# Editing a minibinder against a Myxococcota cyclase/dehydrase

The target was a cyclase/dehydrase from Myxococcota, possibly a single domain of the full protein, and the binder was a 63-residue miniprotein. All structures and binding outcomes described here were computed, not measured.

Target sequence: MAHVSVDKDTTLPAQAVIGALTDFTERRVELWPNIDRKYYKVHDVAQTSAEVTEGSRGVWERTRYDWSEAGKVRIQVQDSNAFRPGSWWLYTVQPRPEGGSHVHLEFQRRAQNVKGLLLSGLLTLAGRRIFGDFLAETLRRLERRGQVGAQEAAPRHAPSS

Starting design: SEEDREELEDYLILREAVRAAFDRVLDRLRHRDPPAYAAYLRLKGRYMRVFNRIIAYYRRRLA

Predicted complex (target, then binder):
């Protein structure tokens, strides 16, 4: 079992960050470094929940997203080639008084096979650095997109299937 | 079998993803934290050896 948490600040308002986390259009694969288009599939999208498969041939997860609670995106692993149900991600996004937002990413993964055990060991030993880089890169991409995304003004995004 | 072929492909892809993740961390540590750099370099070596052993196992099964 690997448990990792990382924290990053961004210049973006919390609403923009939540909008990007819950954007399940085809543009999602452009923002998130860990998504291979071949393995991205949207199974269901509702007002505050979704079910998708994301990742790559090497490591993929089918997950259920829930953003009904303000400032939080909860993600539950349903199926994976490495990790078993009971594995989860949590994003917590809080506005900063001085502007922008603070993003907390936390996850726990439980291995279901040798592949998962290798990854869990790596995550235990180096996960904070690896996922710190992941979150920083994602926020950088979102900030660059913000010149275009700011013209939309809202974190709302049309569900796509 | 087809299952073994798929596992081999998965481990090949995963090995390269893990190598890249280690290399990113190592680049940040090279001049900032030499003891940590050395430790992560050894850890990378251990992971690559484990992946290579698993890959060799699947290649033998498919030969």
């Amino acid at each position: 079992m690997a448990h990792v948490s990382v924290d990053k600040d961004t210049t973006l308002p919390a609403q923009a960050v939540i909008g990007a986390l819950t954007d399940f259009t085809e543009r999602r694969v452009e923002l998130w470094p860990n998504i291979d288009r071949k393995y991205y599939k949207v199974h269901d999208v509702a007002q505050t929940s979704a079910e998708v498969t994301e990742g790559s041939r090497g490591v993929w997860e089918r997950t259920r997203y829930d953003w009904s609670e303000a400032g939080k995106v909860r993600i539950q692993v349903q199926d994976s080639n490495a990790f078993r149900p009971g594995s989860w991600w949590l994003y917590t996004v809080q506005p900063r008084p001085e502007g922008g937002s603070h993003v907390h990413l936390e996850f726990q993964r439980r291995a279901q096979n040798v592949k998962g055990l290798l990854l869990s060991g790596l995550l235990t030993l180096a996960g904070r650095r690896i996922f710190g880089d992941f979150l920083a890169e994602t926020l950088r991409r979102l900030e660059r997109r913000g010149q275009v995304g700011a013209q939309e003004a809202a974190p709302r995004h049309a569900p796509s299937s | 079998s087809e299952e073994d072929r798929e596992e081999l492909e998965d481990y090949l892809i995963l090995r390269e993803a893990v190598r890249a993740a280690f290399d990113r961390v190592l680049d940040r540590l090279r001049h900032r934290d030499p003891p940590a750099y050395a430790a992560y370099l050894r850890l990378k070596g251990r992971y690559m050896r484990v992946f290579n052993r698993i890959i060799a196992y699947y290649r033998r099964r498919l030969a």

The starting design laid two helices against a mostly helical stretch of the target. At one end, the binder's Glu7, Glu9 and Asp10 formed salt bridges in the region of target Arg57 and Lys115. In the middle, binder Leu14, Val18, Phe22, Leu43, Tyr47, Val50 and Phe51 covered a hydrophobic patch made of target Leu118, Leu119, Leu122 and Leu125. At the other end, binder Val25 and Tyr40 met target Arg129, and binder Arg28 paired with target Asp133.

Each candidate was made from, and compared with, the best design so far, called the baseline. All edits were to the binder.

## 1. Glu7Leu and Phe22Leu

This pair of edits in helix 1 was predicted to bind worse. In the baseline, Glu7 formed a salt bridge with target Lys115 and Phe22 rested against target Leu122. The candidate could not be placed reliably on the target, so its new contacts were unknown. Either the lost charge or the smaller hydrophobic side chain could have been responsible, and neither edit was kept.

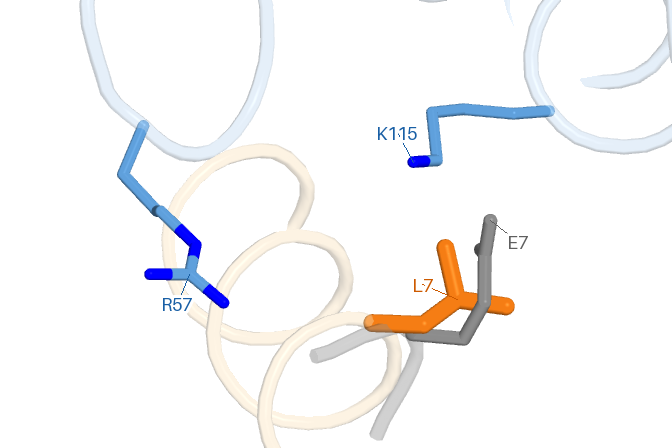
Glu7Leu in the candidate, overlaid on the baseline pose near target Arg57 and Lys115, with the old side chain gray, the new one orange and target residues blue. Dashes in these pictures mark polar contacts in a single prediction; the discussion ignores those that don't recur across predictions.

## 2. Leu14Ala and Val50Ala

Together, these edits were predicted to destabilize the complex. Leu14 in helix 1 had lain against target Lys115 and Leu119, and Val50 in helix 2 against target Leu118. No dependable binding mode emerged with the alanines. Trimming both side chains probably left the hydrophobic patch poorly covered, although this candidate could not apportion the loss. The baseline stayed.

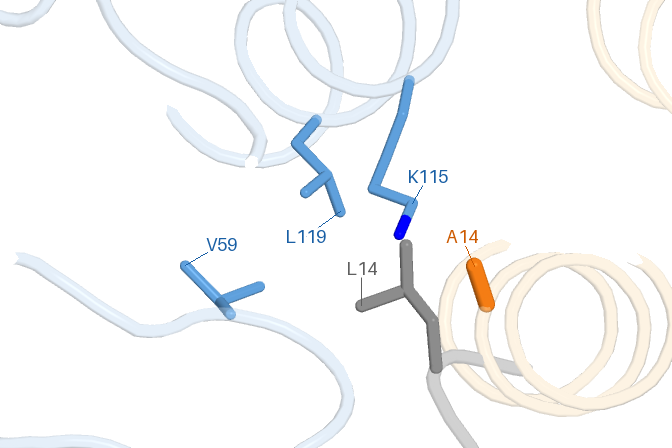
Leu14Ala beside target Val59, Lys115 and Leu119.

## 3. Leu14Ala

On its own, Leu14Ala was predicted to be deleterious, and the pose was again uncertain. This edit was therefore enough to do harm without Val50Ala. A lone methyl group probably filled too little of the space beside target Lys115 and Leu119. Leu14 was retained.

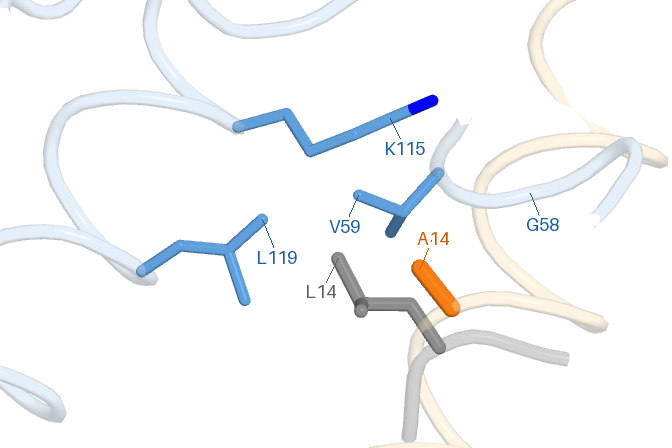
Leu14Ala with target Gly58, Val59, Lys115 and Leu119.

## 4. Tyr11Asp

With Tyr11Asp in helix 1, the design was predicted to bind worse. The tyrosine had packed against target Lys115, whereas the aspartate version had no well-defined placement. An acid near a lysine can look attractive, but lysine also has a long hydrocarbon stem. The result suggested that a broad ring against that stem was worth more than an extra negative charge. The edit was dropped.

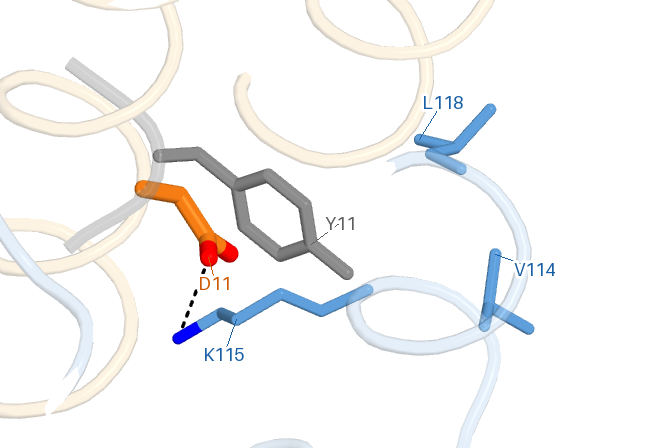
Tyr11Asp near target Val114, Lys115 and Leu118.

## 5. Leu29Ile

Leu29Ile was predicted to be neutral. Both side chains at this helix 1 position only grazed target Arg129. Binder Val25 picked up a contact with target Ile130, without an evident benefit. Exchanging similar hydrophobic residues at the rim seemed to matter little, and the baseline was unchanged.

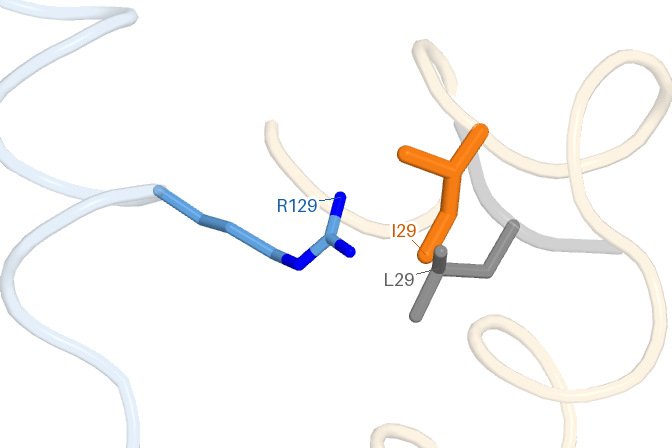
Leu29Ile next to target Arg129.

## 6. Asp10Asn and Ala21Ser

Predicted binding stayed about the same with these helix 1 edits. Asp10 had formed salt bridges with target Arg57 and Lys115, while Asn10 made a hydrogen bond to Arg57. Ser21 sat against target Ile130 as Ala21 had. Unless the edits offset each other, position 10 did not need a negative charge and position 21 tolerated a small polar group. Neither was carried forward.

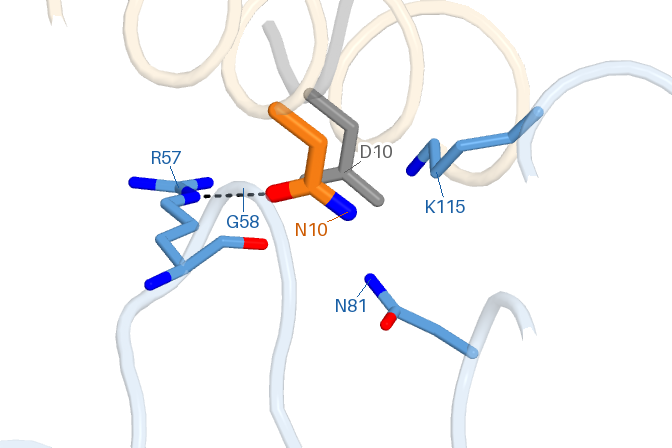
Asp10Asn among target Arg57, Gly58, Asn81 and Lys115.

## 7. Tyr40Phe

Tyr40Phe, in helix 2, was predicted to stabilize the complex. The tyrosine had packed on target Ala126 and hydrogen-bonded to Arg129 and the backbone of Leu125. Phenylalanine gave up those bonds and lay against Ala126 and Arg129. Elsewhere, binder Val25 reached target Ile130, and binder Glu7 lost its salt bridge to Lys115.

A partly buried hydroxyl must repay the cost of leaving water, so a plain ring may have suited this spot better despite the lost hydrogen bonds. This candidate became the baseline.

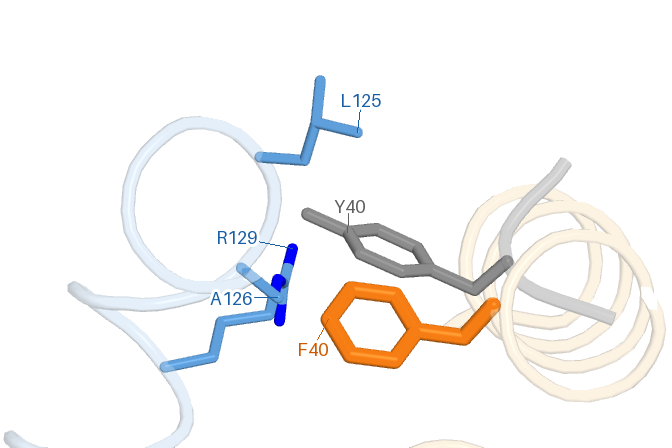
Tyr40Phe alongside target Leu125, Ala126 and Arg129.

## 8. Arg24Lys

The helix 1 edit Arg24Lys was predicted to be deleterious. In the current baseline, Arg24 formed a salt bridge with target Asp133; with lysine, the binder's position became uncertain. Because the charge was preserved, arginine's longer reach or its ability to make paired hydrogen bonds probably mattered. Arg24 stayed.

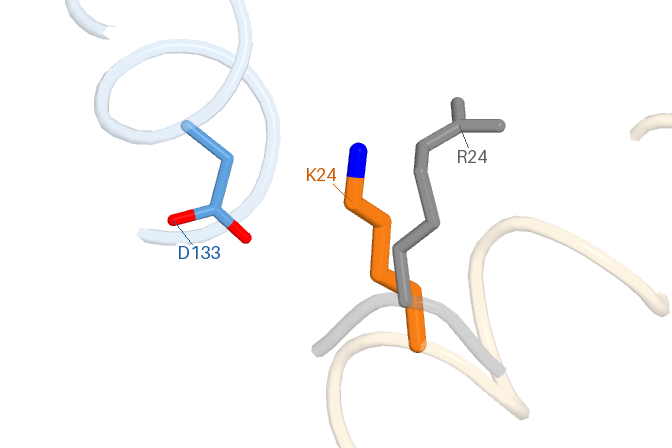
Arg24Lys and target Asp133.

## 9. Glu9Ser and Tyr11Glu

This candidate was predicted to bind far worse. In helix 1, Glu9 had paired with target Arg57 and Tyr11 had covered target Lys115. No trustworthy pose remained after the edits. The result echoed the earlier acid substitution at position 11, but removing the Glu9 charge may have contributed too. Both edits were discarded.

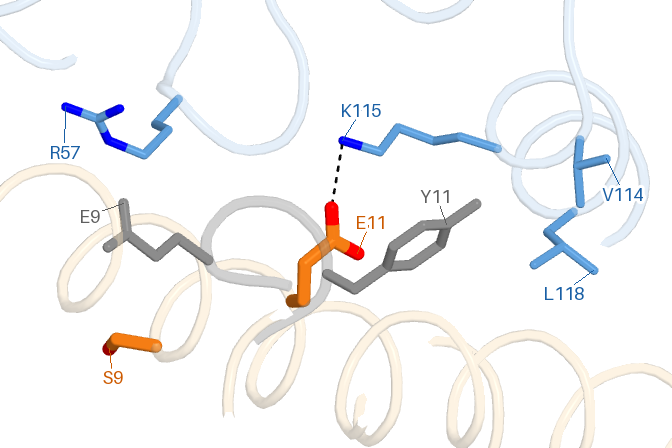
Tyr11Glu and Glu9Ser with target Arg57, Val114, Lys115 and Leu118.

## 10. Glu9Asp and Val25Phe

Combined, these helix 1 edits were predicted to destabilize the complex severely. The baseline had Glu9 bridging to target Arg57 and Val25 tucked against target Arg129 and Ile130, but the candidate could not be docked with confidence. Aspartate might have fallen short of the arginine, or phenylalanine might have crowded a space suited to valine. The effects could not be separated, and the baseline stood.

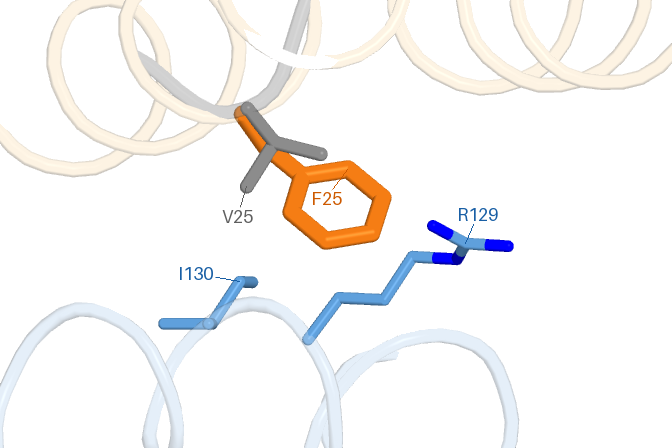
Val25Phe in the candidate, superimposed on the baseline pose near target Arg129 and Ile130.

## 11. Ala39Ser

Ala39Ser was predicted to be beneficial. Neither residue at this helix 2 position kept a steady contact with the target, and the only change noted at the interface was that binder Tyr47 stopped packing on target Leu118. The contacts did not explain the gain. The edit joined Tyr40Phe in the baseline.

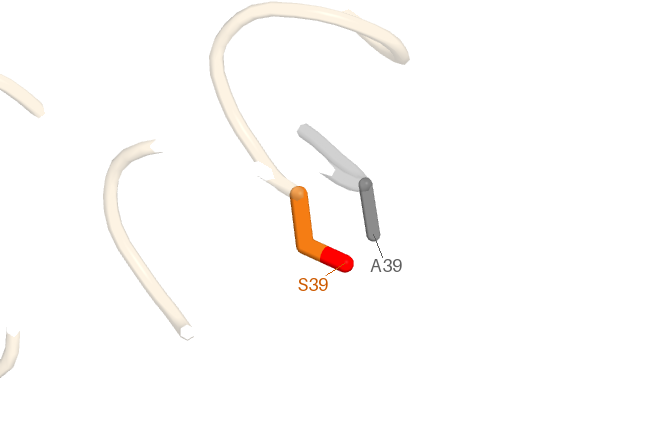
Ala39Ser, with no target residue close enough to be drawn.

## 12. Leu14Phe and Leu29Gln

With these helix 1 edits, the design was predicted to bind much worse. Leu14 had nestled among target Gly58, Val59, Lys115 and Leu119, while Leu29 only brushed target Arg129. The candidate had no reliable pose. A rigid ring may have overfilled the site at position 14, though glutamine could also have disturbed the binder's own packing. Neither edit was adopted.

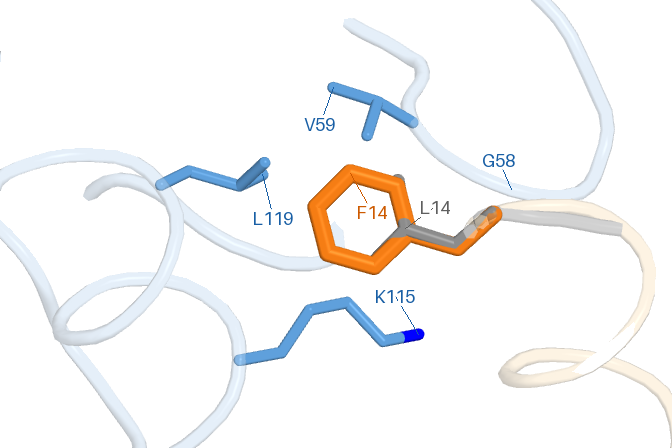
Leu14Phe in the candidate, overlaid on the baseline pose with target Gly58, Val59, Lys115 and Leu119.

## 13. Asp10Gln and Pro34Asp

The design carrying Asp10Gln in helix 1 and Pro34Asp in the loop was predicted to bind far better. Gln10 replaced the aspartate's salt bridges to target Arg57 and Lys115 with packing against Arg57 and hydrogen bonds to Asn81 and Lys115. Pro34 had made no lasting target contact, and Asp34 only just reached Arg129. Binder Glu6 took over from Glu9 in the salt bridge to Arg57, Glu7 regained its bridge to Lys115, and Tyr47 returned to Leu118.

Glutamine's extra length plausibly allowed it to reach Asn81 while neighboring acids handled the positive charges. Asp34 might have helped through attraction to Arg129 or by altering the loop. Neither edit was tested alone, and both entered the baseline.

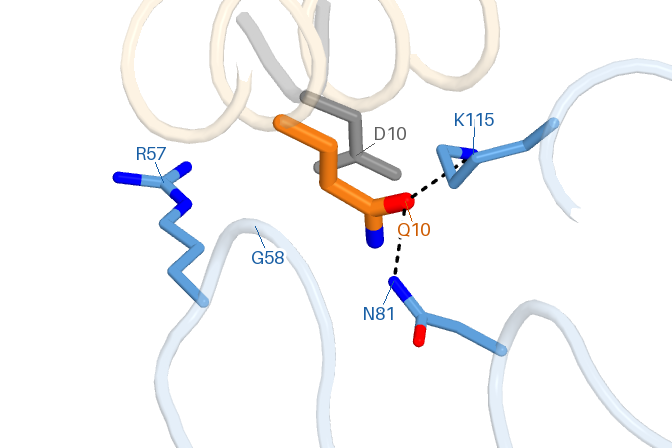
Asp10Gln amid target Arg57, Gly58, Asn81 and Lys115.

## 14. Ala38Asp

Ala38Asp was predicted to have little effect on binding. This helix 2 position made no consistent contact with the target before or after the edit, so the new charge apparently had no partner there. It was not kept.

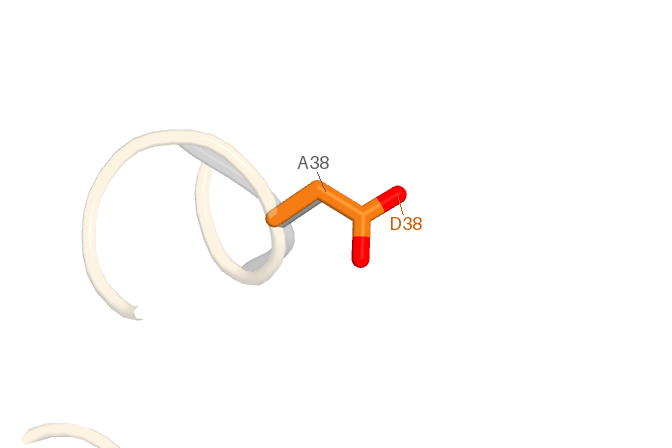
Ala38Asp, with no target residue near enough to show.

## 15. Tyr57Phe

Also in helix 2, Tyr57Phe was predicted to be neutral. Neither ring engaged the target steadily. Unlike the same substitution at position 40, this one removed a hydroxyl outside the interface, which probably explained the lack of effect. The baseline was retained.

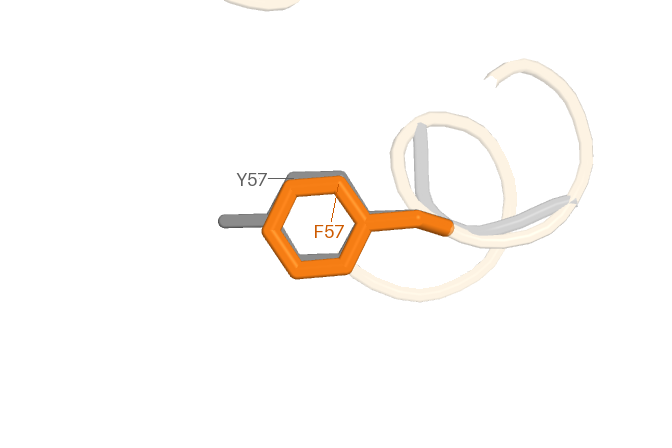
Tyr57Phe, too far from the target for any of its residues to appear.

## 16. Phe22Tyr

Phe22Tyr, in helix 1, was predicted to be strongly deleterious. The binder shifted, and the ring moved from target Leu122 to Leu125. Binder Tyr47 gained contact with target Gly121, but binder Arg24 came close to the like-charged target Arg129. At the other end, binder Glu9 stopped packing on Arg57, Gln10 lost its hydrogen bond to Asn81, and Ile13 left Gly58.

The hydroxyl probably could not be accommodated in this nonpolar part of the interface, displacing the whole binder. Phe22 stayed.

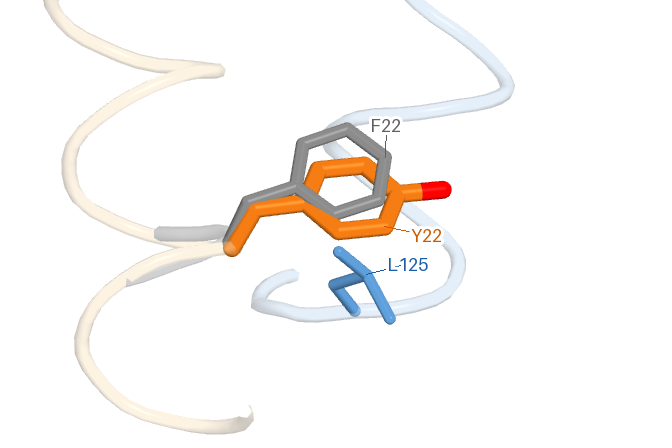
Phe22Tyr near target Leu125, with the baseline binder laid onto the new pose.

## 17. Tyr11Trp

Tyr11Trp was predicted to bind about as well as the baseline. Tryptophan preserved the packing on target Lys115 and extended it to Leu118. Set against the aspartate result, this suggested that position 11 favored an aromatic surface but gained nothing from a larger one. The edit was not taken up.

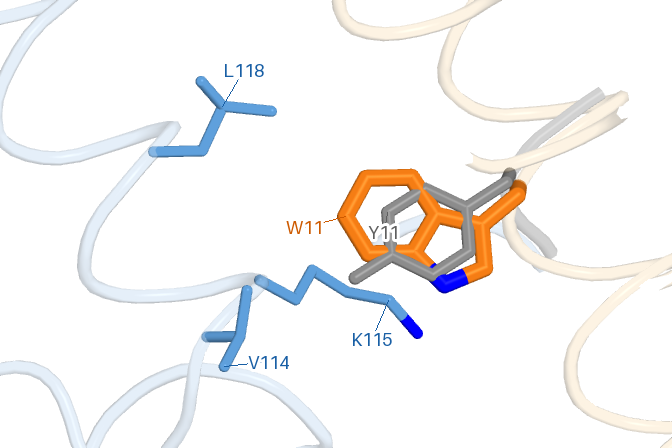
Tyr11Trp beside target Val114, Lys115 and Leu118.

## 18. Leu14Val and Val25Ile

These helix 1 edits were together predicted to be neutral. Val14 kept contact with target Gly58 but no longer reached Val59, Lys115 or Leu119. Ile25 stayed on target Arg129 and lost Ile130, and binder Arg24 lost its salt bridge to Asp133.

The contacts did not explain why these losses cost so little. They did caution against treating any of those interactions as indispensable: branched aliphatic residues of similar size were tolerated, at least in this combination. The baseline was unchanged.

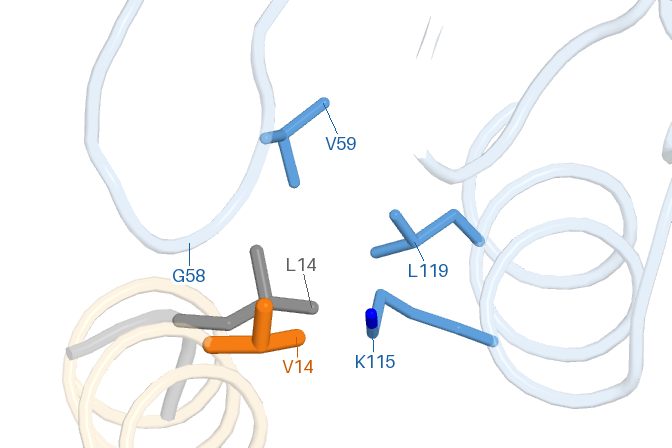
Leu14Val with target Gly58, Val59, Lys115 and Leu119.

## The final design

The best design was candidate 13, carrying Asp10Gln, Pro34Asp, Ala39Ser and Tyr40Phe. It was predicted to bind far better than the starting design, with a confidently modelled interface.

Final sequence: SEEDREELEQYLILREAVRAAFDRVLDRLRHRDDPAYASFLRLKGRYMRVFNRIIAYYRRRLA

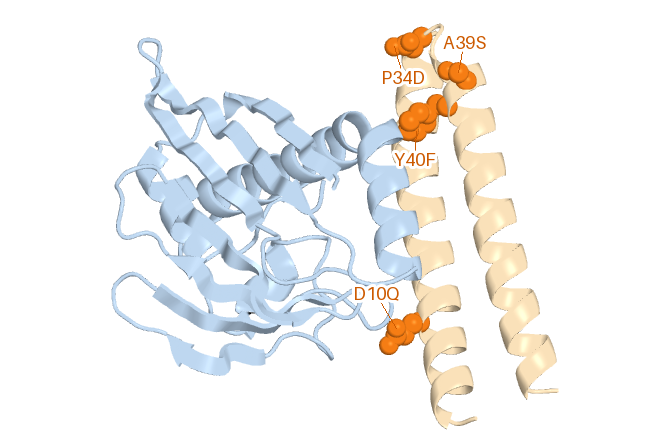
The whole final complex, with the target pale blue, the binder pale orange and the side chains that differ from the start as orange spheres.

## What this target wants from a binder

Over the target's leucine patch, the predictions favored closely fitted hydrophobic side chains. These included phenylalanine at binder position 22 and a medium-sized aliphatic residue at 14, supported by Val18, Leu43, Tyr47, Val50 and Phe51, whose individual contributions were not isolated.

Around target Arg57, Asn81 and Lys115, the favored arrangement was glutamine at binder position 10, acids at 6 and 7, and an aromatic ring at 11. Near target Arg129 and Asp133, it was phenylalanine at 40, valine or possibly isoleucine at 25, and arginine at 24, alongside the untested Arg28. Ser39 was favored for unclear reasons, and Asp34 only in company with Gln10.

The predictions argued against a ring hydroxyl at 22 or 40, alanine at 14, an acid at 11 and lysine at 24. Phenylalanine at 14 or 25 was also suspect, although each was tried only with another edit.